# Designing a minibinder against the strands of exosporium protein C

The surface that this binder covers on exosporium protein C, from Bacillales, is formed mainly by two stretches of β-strand, one near each end of the target sequence shown. The 63-residue minibinder lays its fourth strand alongside the C-terminal stretch, while its first helix and third strand reach the N-terminal one.

Target sequence: MAIPFGVGTETTVLTLPVVTTQNLQPVKLDGFVQIQAVIPLGLLSYEYGVNLRIRRNGNLLLTETLRQGNSITLTLSFTQVSSIPISLVDNNSLLGTNTYTVTVEFFARSGAGVTITAQSRAINALTI

Starting binder: DRAALEAARRARIRSLLPDADRIEAASPDGSLFFVYERVGDTRNLYEIYFDGDRLTKITLYVN

Predicted starting complex, target first:
């Protein structure tokens, strides 16, 4: 799944409906999003940054940042794969259906050819 | 009644995931379902767990 570059541009990568039987029922969220960066030929150095955000019904619960870079001289493009873990307990759920969303924002790059994709990803929710 | 409980569980899944392609019973006791959904070029797999008529756990895998 391609993630377009843009400060403030969020791409939804996971959406999960969770049903609770009472207000403020705890929901334990666990999962991951695998991020692939492709670094083009000819860069003397590279950097990229992504934010992962988790929301319940649009309300922000968590922001995680992955920022990576190095000074390299490339004769070939290369691929870098990282996994961003998800682990939190939401104590503010509403009775009924709560929609959890995970978004990725590709907010930084130094090298216009750096591309980001979301690869394998999963989320599970346990109502407590 | 087991048949009534399975029907209620399947109805709950269809309400939550109206665009599901397939709903499969995945355990002998009927407490686990695999739900398959296509969204554009993406294929989603849900694992949905019940205790009675209550949904206790839901997992989504995307590849």
């Amino acid at each position: 799944m391609a993630i377009p570059f843009g400060v403030g541009t969020e791409t939804t990568v996971l959406t999960l409906p969770v049903v609770t039987t009472q207000n403020l029922q705890p929901v334990k969220l666990d999962g991951f999003v695998q991020i692939q960066a492709v670094i083009p030929l000819g860069l003397l150095s590279y950097e990229y940054g992504v934010n992962l955000r988790i929301r319940r019904n649009g309300n922000l619960l968590l922001t995680e940042t992955l920022r990576q870079g190095n000074s390299i001289t490339l004769t070939l493009s290369f691929t870098q794969v990282s996994s961003i873990p998800i682990s939190l307990v939401d104590n503010n759920s509403l009775l009924g259906t709560n929609t959890y969303t995970v978004t990725v924002e590709f907010f930084a790059r130094s090298g216009a050819g750096v591309t980001i994709t979301a690869q394998s990803r999963a989320i599970n929710a346990l109502t407590i | 009644d087991r048949a009534a409980l399975e029907a209620a569980r399947r109805a709950r899944i269809r309400s939550l995931l109206p665009d599901a392609d397939r709903i499969e019973a995945a355990s002998p006791d009927g407490s686990l379902f695999f739900v398959y959904e296509r969204v554009g070029d993406t294929r989603n797999l849900y694992e949905i767990y019940f205790d009675g008529d209550r949904l206790t756990k839901i997992t989504l895998y995307v590849n």

All structures here are models, and the effects on binding are computed estimates that no experiment has tested.

At the outset, binder residues T56, I58, L60 and V62 form backbone hydrogen bonds with target T127, A125, I123 and R121, respectively. Because side chains alternate along a strand, these four point to one face of the sheet, and K57, T59 and Y61 point to the other. Every replacement below is in the binder. Each candidate is built from the best design so far, the incumbent, and its replacements are carried forward only if it takes that place.

## The paired strand and the neighboring helix

The first candidate is L60K. The original leucine rests against target L14, and its backbone pairs with target I123. The replacement is predicted to be strongly deleterious, and the complex can no longer be modeled reliably. A likely reason is that lysine brings a charge into a nonpolar site, where it would lose water without gaining a partner.

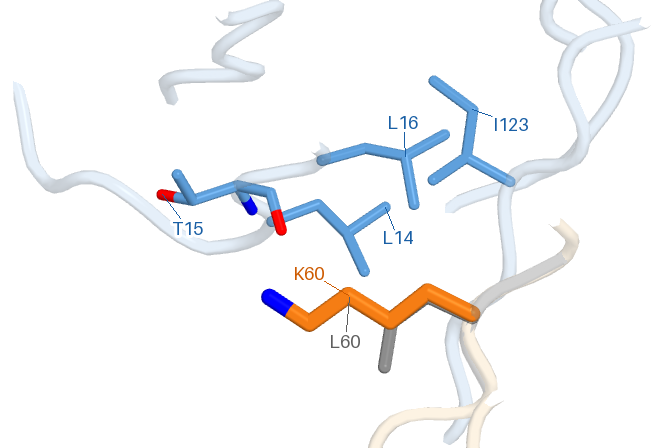
L60K laid onto the earlier design's pose near target L14, T15, L16 and I123, with the old side chain gray, the new one orange and target residues blue. These views use one predicted model apiece and draw its polar contacts as dashes; a bond that most other predictions lack is treated as absent in the text.

L16F changes a leucine in the binder's first helix that touches target V19. This candidate scores below the incumbent. The phenylalanine reaches target P17 as well as V19, but binder R54 loses contact with target T21. The rigid ring may fit this surface less comfortably, even though it touches more of it.

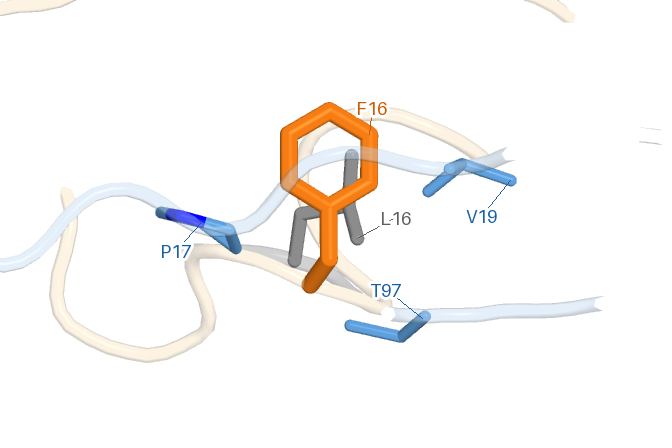
L16F with target P17, V19 and T97.

In T56V, the outgoing threonine hydrogen-bonds through its backbone to target T127. Predicted binding is improved, and the candidate becomes the incumbent. Valine keeps those bonds, while binder R54 again leaves target T21, so no added contact at position 56 explains the gain. Exchanging a hydroxyl for a methyl group preserves the strand-favoring branched shape and may suit a partly buried position.

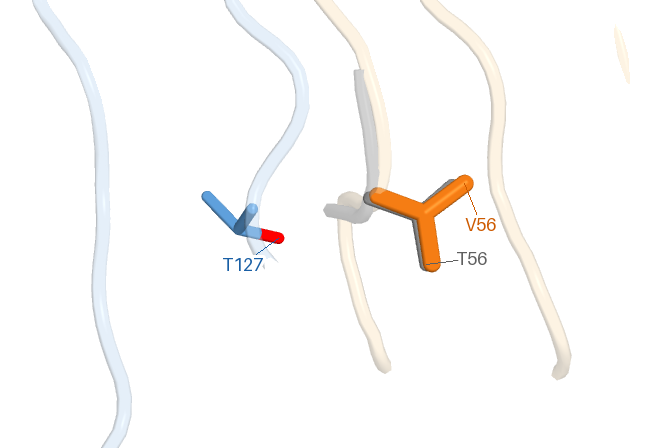
T56V with target T127.

N63H alters the binder's terminal residue, which hydrogen-bonds to target S120. The change is predicted to be neutral, so asparagine stays. Histidine also bonds to S120, suggesting that either polar side chain can serve.

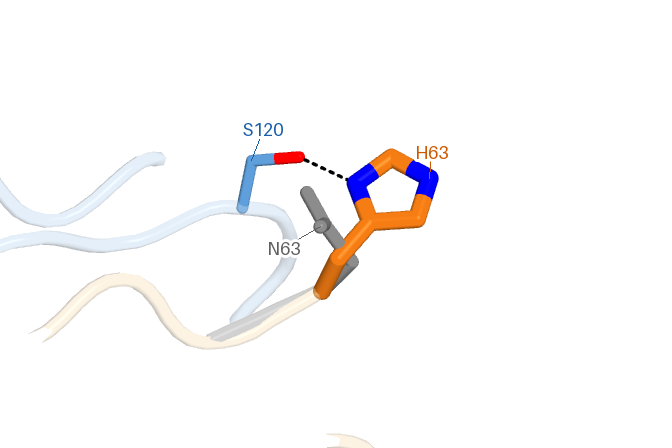
N63H with target S120.

The next candidate is L17V+R54N+L60R. In the incumbent, loop residue L17 grazes target P17, R54 hydrogen-bonds to target T127, and L60 lies against target L14. The combination is expected to hurt severely, and it yields no dependable binding geometry. Arginine at position 60 is the natural suspect, given the result with lysine, although the other replacements may contribute.

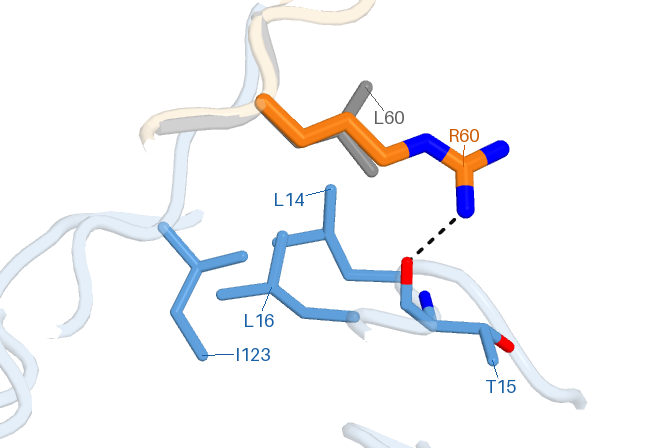
L60R with target L14, T15, L16 and I123.

## Both faces of the sheet

Y61V removes an aromatic ring that covers target A122. Predicted binding is essentially unchanged, and tyrosine is retained. Valine only brushes target R121 and A122, so the ring appears dispensable, at least when its substitute also favors a strand.

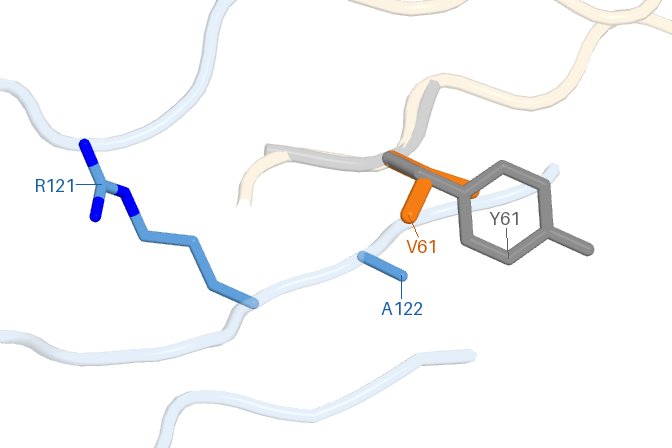
Y61V with target R121 and A122.

Y46F+K57R+T59I involves both the third and fourth strands. Binder Y46 touches target L16, K57 lies across target N124 and L126, and T59 both contacts and hydrogen-bonds to N124. The candidate scores level with the incumbent and is set aside. F46 still meets target L16, R57 keeps only L126, and I59 touches N124 without the hydrogen bond. That bond seems not to be essential, though gains and losses could cancel within the group.

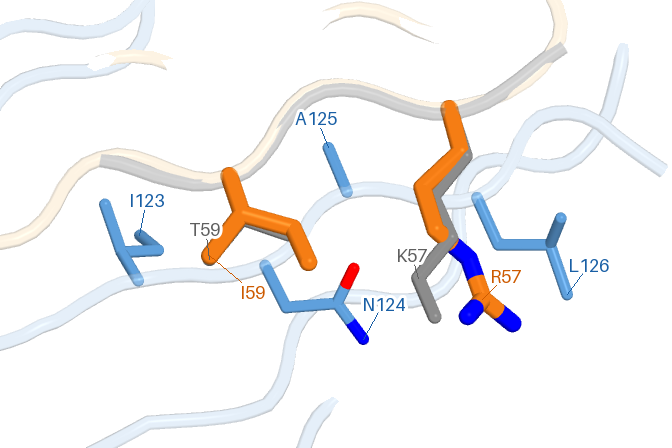
K57R and T59I with target I123, N124, A125 and L126.

L17T+R54K+V56I replaces the leucine that skims target P17, along with the arginine and valine that hydrogen-bond to target T127. Together the changes are predicted to destabilize the complex. I56 preserves the backbone bonds, but T17 has no persistent target contact, and K54 gives up T127 for a glancing touch on target T21. These losses could account for the decline, but no single replacement can be blamed.

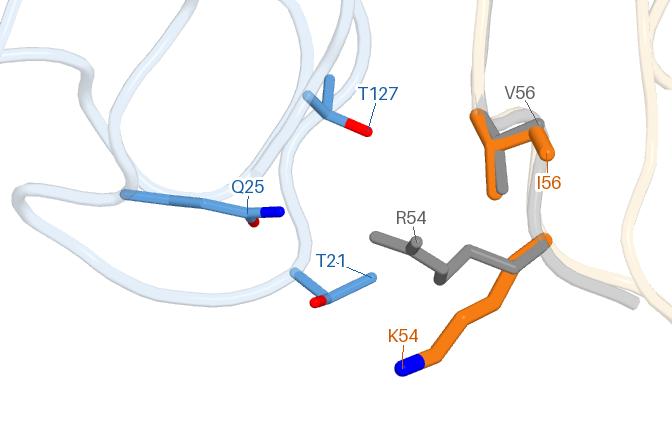
V56I and R54K with target T21, Q25 and T127.

V62Q changes a valine that nestles against target L14 and R121 and pairs with the R121 backbone. Predicted binding is greatly reduced. Glutamine keeps these contacts and even adds a hydrogen bond to R121, while binder T59 loses its bond to target N124. The added bond probably cannot repay the cost of putting a flexible, polar side chain beside L14 in place of a compact, strand-favoring one.

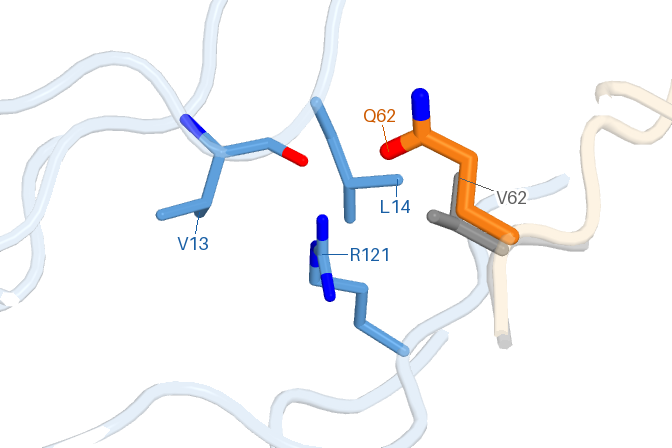
V62Q with target V13, L14 and R121.

## The helix and its adjoining loop

R12I replaces a helix arginine that makes only marginal contact with target V19. The replacement is predicted to be beneficial and joins T56V in the incumbent. Isoleucine itself has no lasting contact with the target. Elsewhere, binder L16 gains target T97 and the backbone of binder L55 bonds to target T127, while binder K57 loses target L126. The benefit may therefore be indirect, arising from a small shift in how the binder sits.

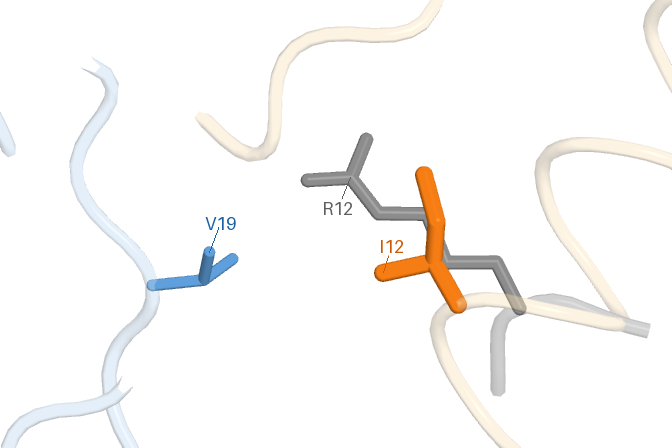
R12I with target V19.

L17I rearranges the branching of the loop leucine, which now rests on target P17. The predicted effect is neutral, and leucine remains. Isoleucine touches P17 more lightly, while binder V62 picks up contact with target L14; these small differences may balance.

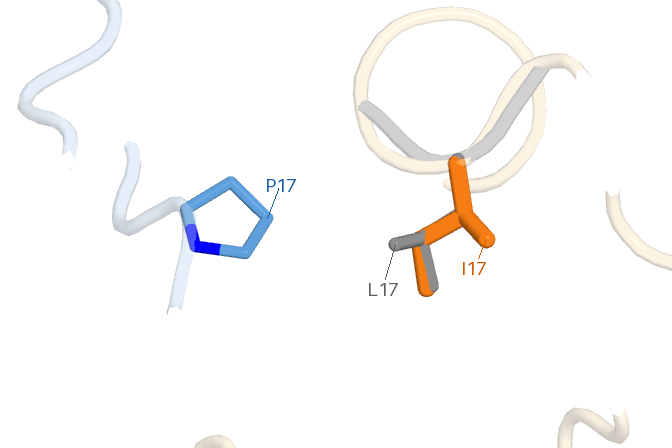
L17I with target P17.

## Side chains along the paired strand

In L16I+L60V+Y61P, the outgoing binder L16 touches target P17, V19 and T97, L60 meets target L14, and Y61 covers target A122. The candidate scores far below the incumbent, with no trustworthy placement on the target. Proline lacks an amide hydrogen and restricts the backbone, so it could distort the strand. Valine may also be too short at position 60, but the effects cannot be separated.

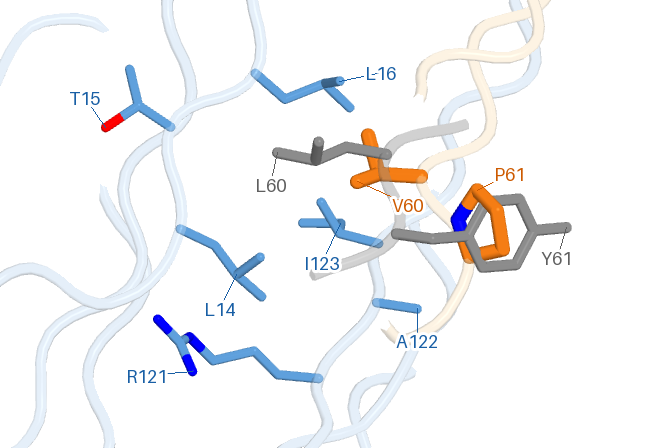
L60V and Y61P laid onto the earlier design's pose near target L14, T15, L16, R121, A122 and I123.

L16I+V56F+I58L pairs the same helix replacement with changes at V56, which bonds to target T127, and I58, which touches target L16 and pairs with target A125. This set is expected to hurt binding. F56 reaches target L126 and L58 adds target P17, but I16 retains only P17. Binder L55 also loses its bond to T127, and binder K57 shifts from target N124 to L126. All the new side chains are nonpolar, so the difficulty plausibly lies in their shapes.

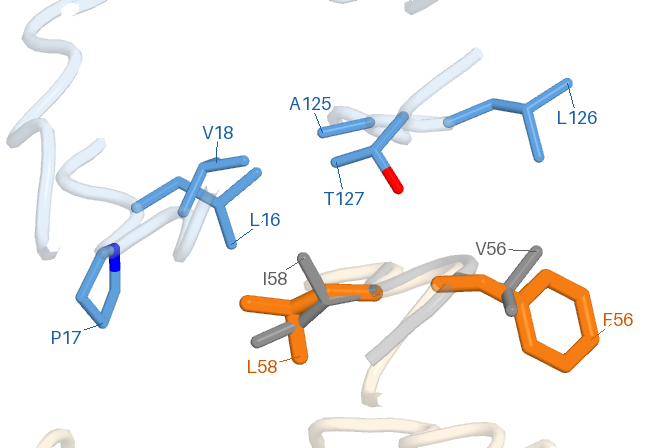
I58L and V56F with target L16, P17, V18, A125, L126 and T127.

R54Q+L60Y+N63F alters the arginine that contacts target T21 and bonds to T127, the leucine beside target L14, and the asparagine bonded to target S120. The complex is predicted to be sharply destabilized, and the binder's position becomes uncertain. Tyrosine may be too bulky for position 60, and phenylalanine has no side-chain group to bond with S120, but neither is tested alone.

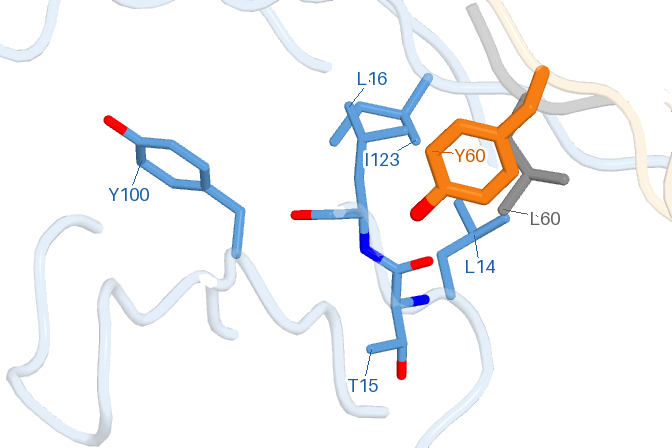
L60Y laid onto the earlier design's pose near target L14, T15, L16, Y100 and I123.

I58F enlarges the side chain that sits against target L16, at the position paired with target A125. Predicted binding falls steeply. The ring keeps these contacts and extends to target V18 and V19, yet binder L16 loses target T97, and binder R54 and L55 both lose their bonds to target T127. The extra bulk appears to push neighboring parts of the interface out of place.

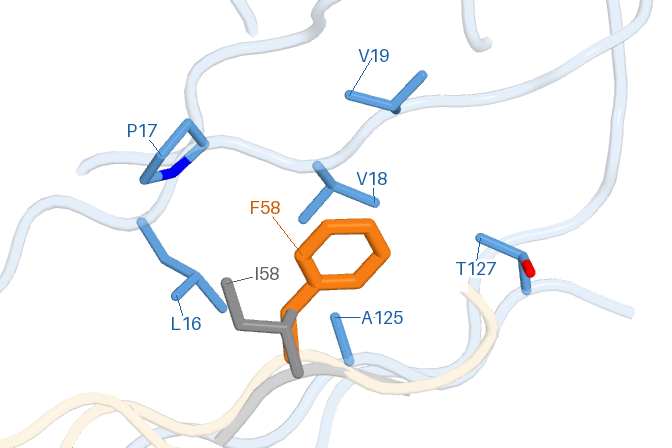
I58F with target L16, P17, V18, V19, A125 and T127.

Y61G strips away the side chain lying over target A122. The replacement is predicted to be deleterious. Glycine makes only faint contact with target R121 and A122, and binder T59 loses its hydrogen bond to target N124. Since valine is tolerated with similarly faint contacts, the likelier cause is glycine's flexibility, which can loosen a strand.

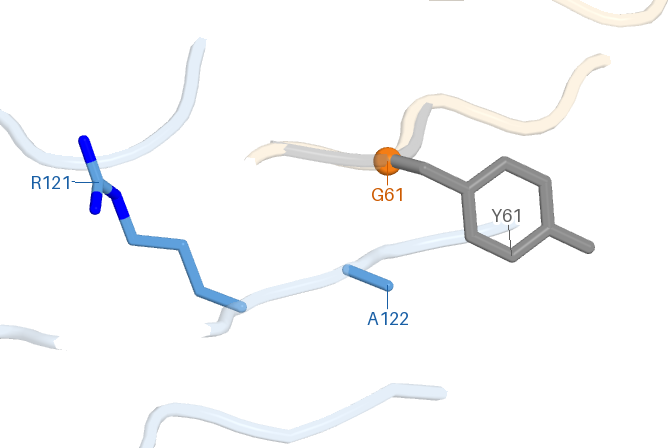
Y61G with target R121 and A122.

T59D exchanges the threonine that touches and hydrogen-bonds to target N124 for an acidic residue. It is expected to hurt greatly. Aspartate still touches N124 but forms no bond with it. Binder K57 moves from N124 to target L126, binder L60 gains target I123, and binder L16 loses target T97. The earlier candidate containing isoleucine also lacks the bond without a predicted penalty, so aspartate's charge and poor strand preference are more probable causes.

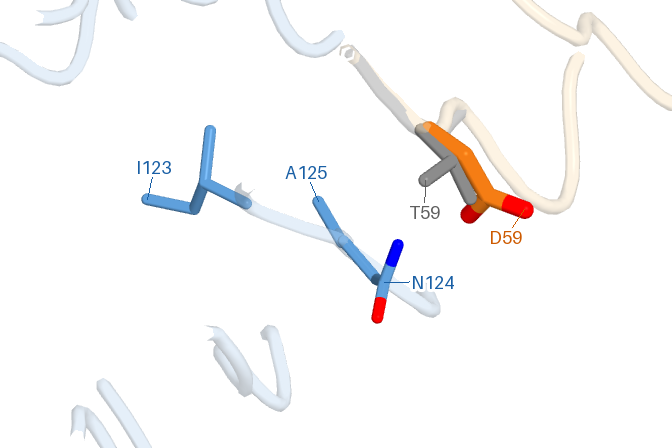
T59D with target I123, N124 and A125.

L17F+L55M+K57M replaces binder L17, which rests on target P17, L55, whose backbone bonds to target T127, and K57, which touches target N124. The candidate scores above the incumbent and succeeds it. F17 stays on P17, M55 keeps the backbone bond and reaches target V19, and M57 spans target N124 and L126. Flexible, uncharged methionines may cover these nonpolar patches well, although the credit belongs to the group as a whole.

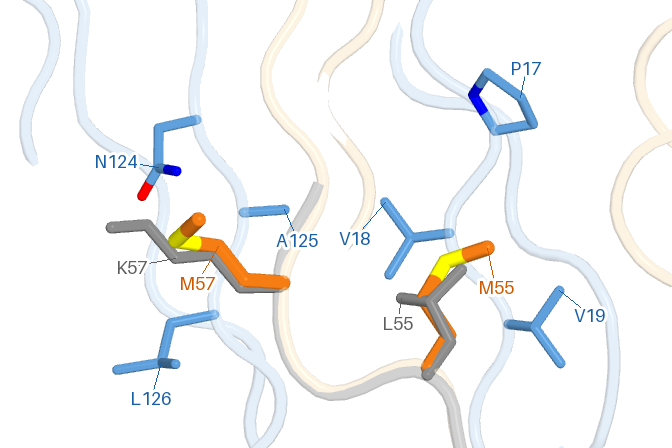
L55M and K57M with target P17, V18, V19, N124, A125 and L126.

## What the target favors

The best design carries R12I+L17F+L55M+T56V+K57M. It scores far above the starting binder, and its interface is predicted with confidence.

Final binder: DRAALEAARRAIIRSLFPDADRIEAASPDGSLFFVYERVGDTRNLYEIYFDGDRMVMITLYVN

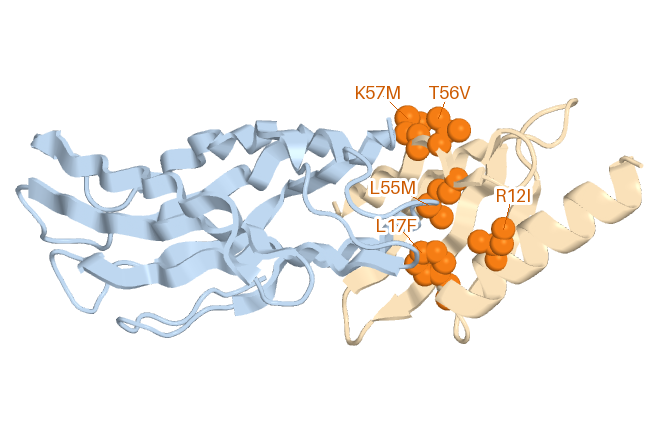
The whole final complex, with the target pale blue, the binder pale orange and the side chains that differ from the start shown as orange spheres.

The predictions favor a binder strand whose backbone at positions 56, 58, 60 and 62 pairs with target T127, A125, I123 and R121. These positions are best served by nonpolar side chains of moderate size: valine at 56, isoleucine at 58 against target L16, leucine at 60 against target L14, and valine at 62 beside target R121. Position 60 seems especially demanding, since every candidate that alters it loses a reliable pose, although only lysine is tested alone.

The opposite face appears more tolerant. The models accept threonine or, in combination, isoleucine at binder position 59, and tyrosine or valine at 61. Asparagine or histidine at 63 can bond to target S120, and the retained R54 bonds to target T127. Nonpolar coverage of target P17, V19 and L126 is favored, supplied by binder L16 and the jointly introduced F17, M55 and M57, while isoleucine at 12 seems to help indirectly.

The predictions argue against charge at binder positions 59 and 60, glutamine at 62, phenylalanine at 16 or 58, and glycine or probably proline at 61. An extra contact appears to be worth little if the side chain that makes it disturbs the fit of the paired strand.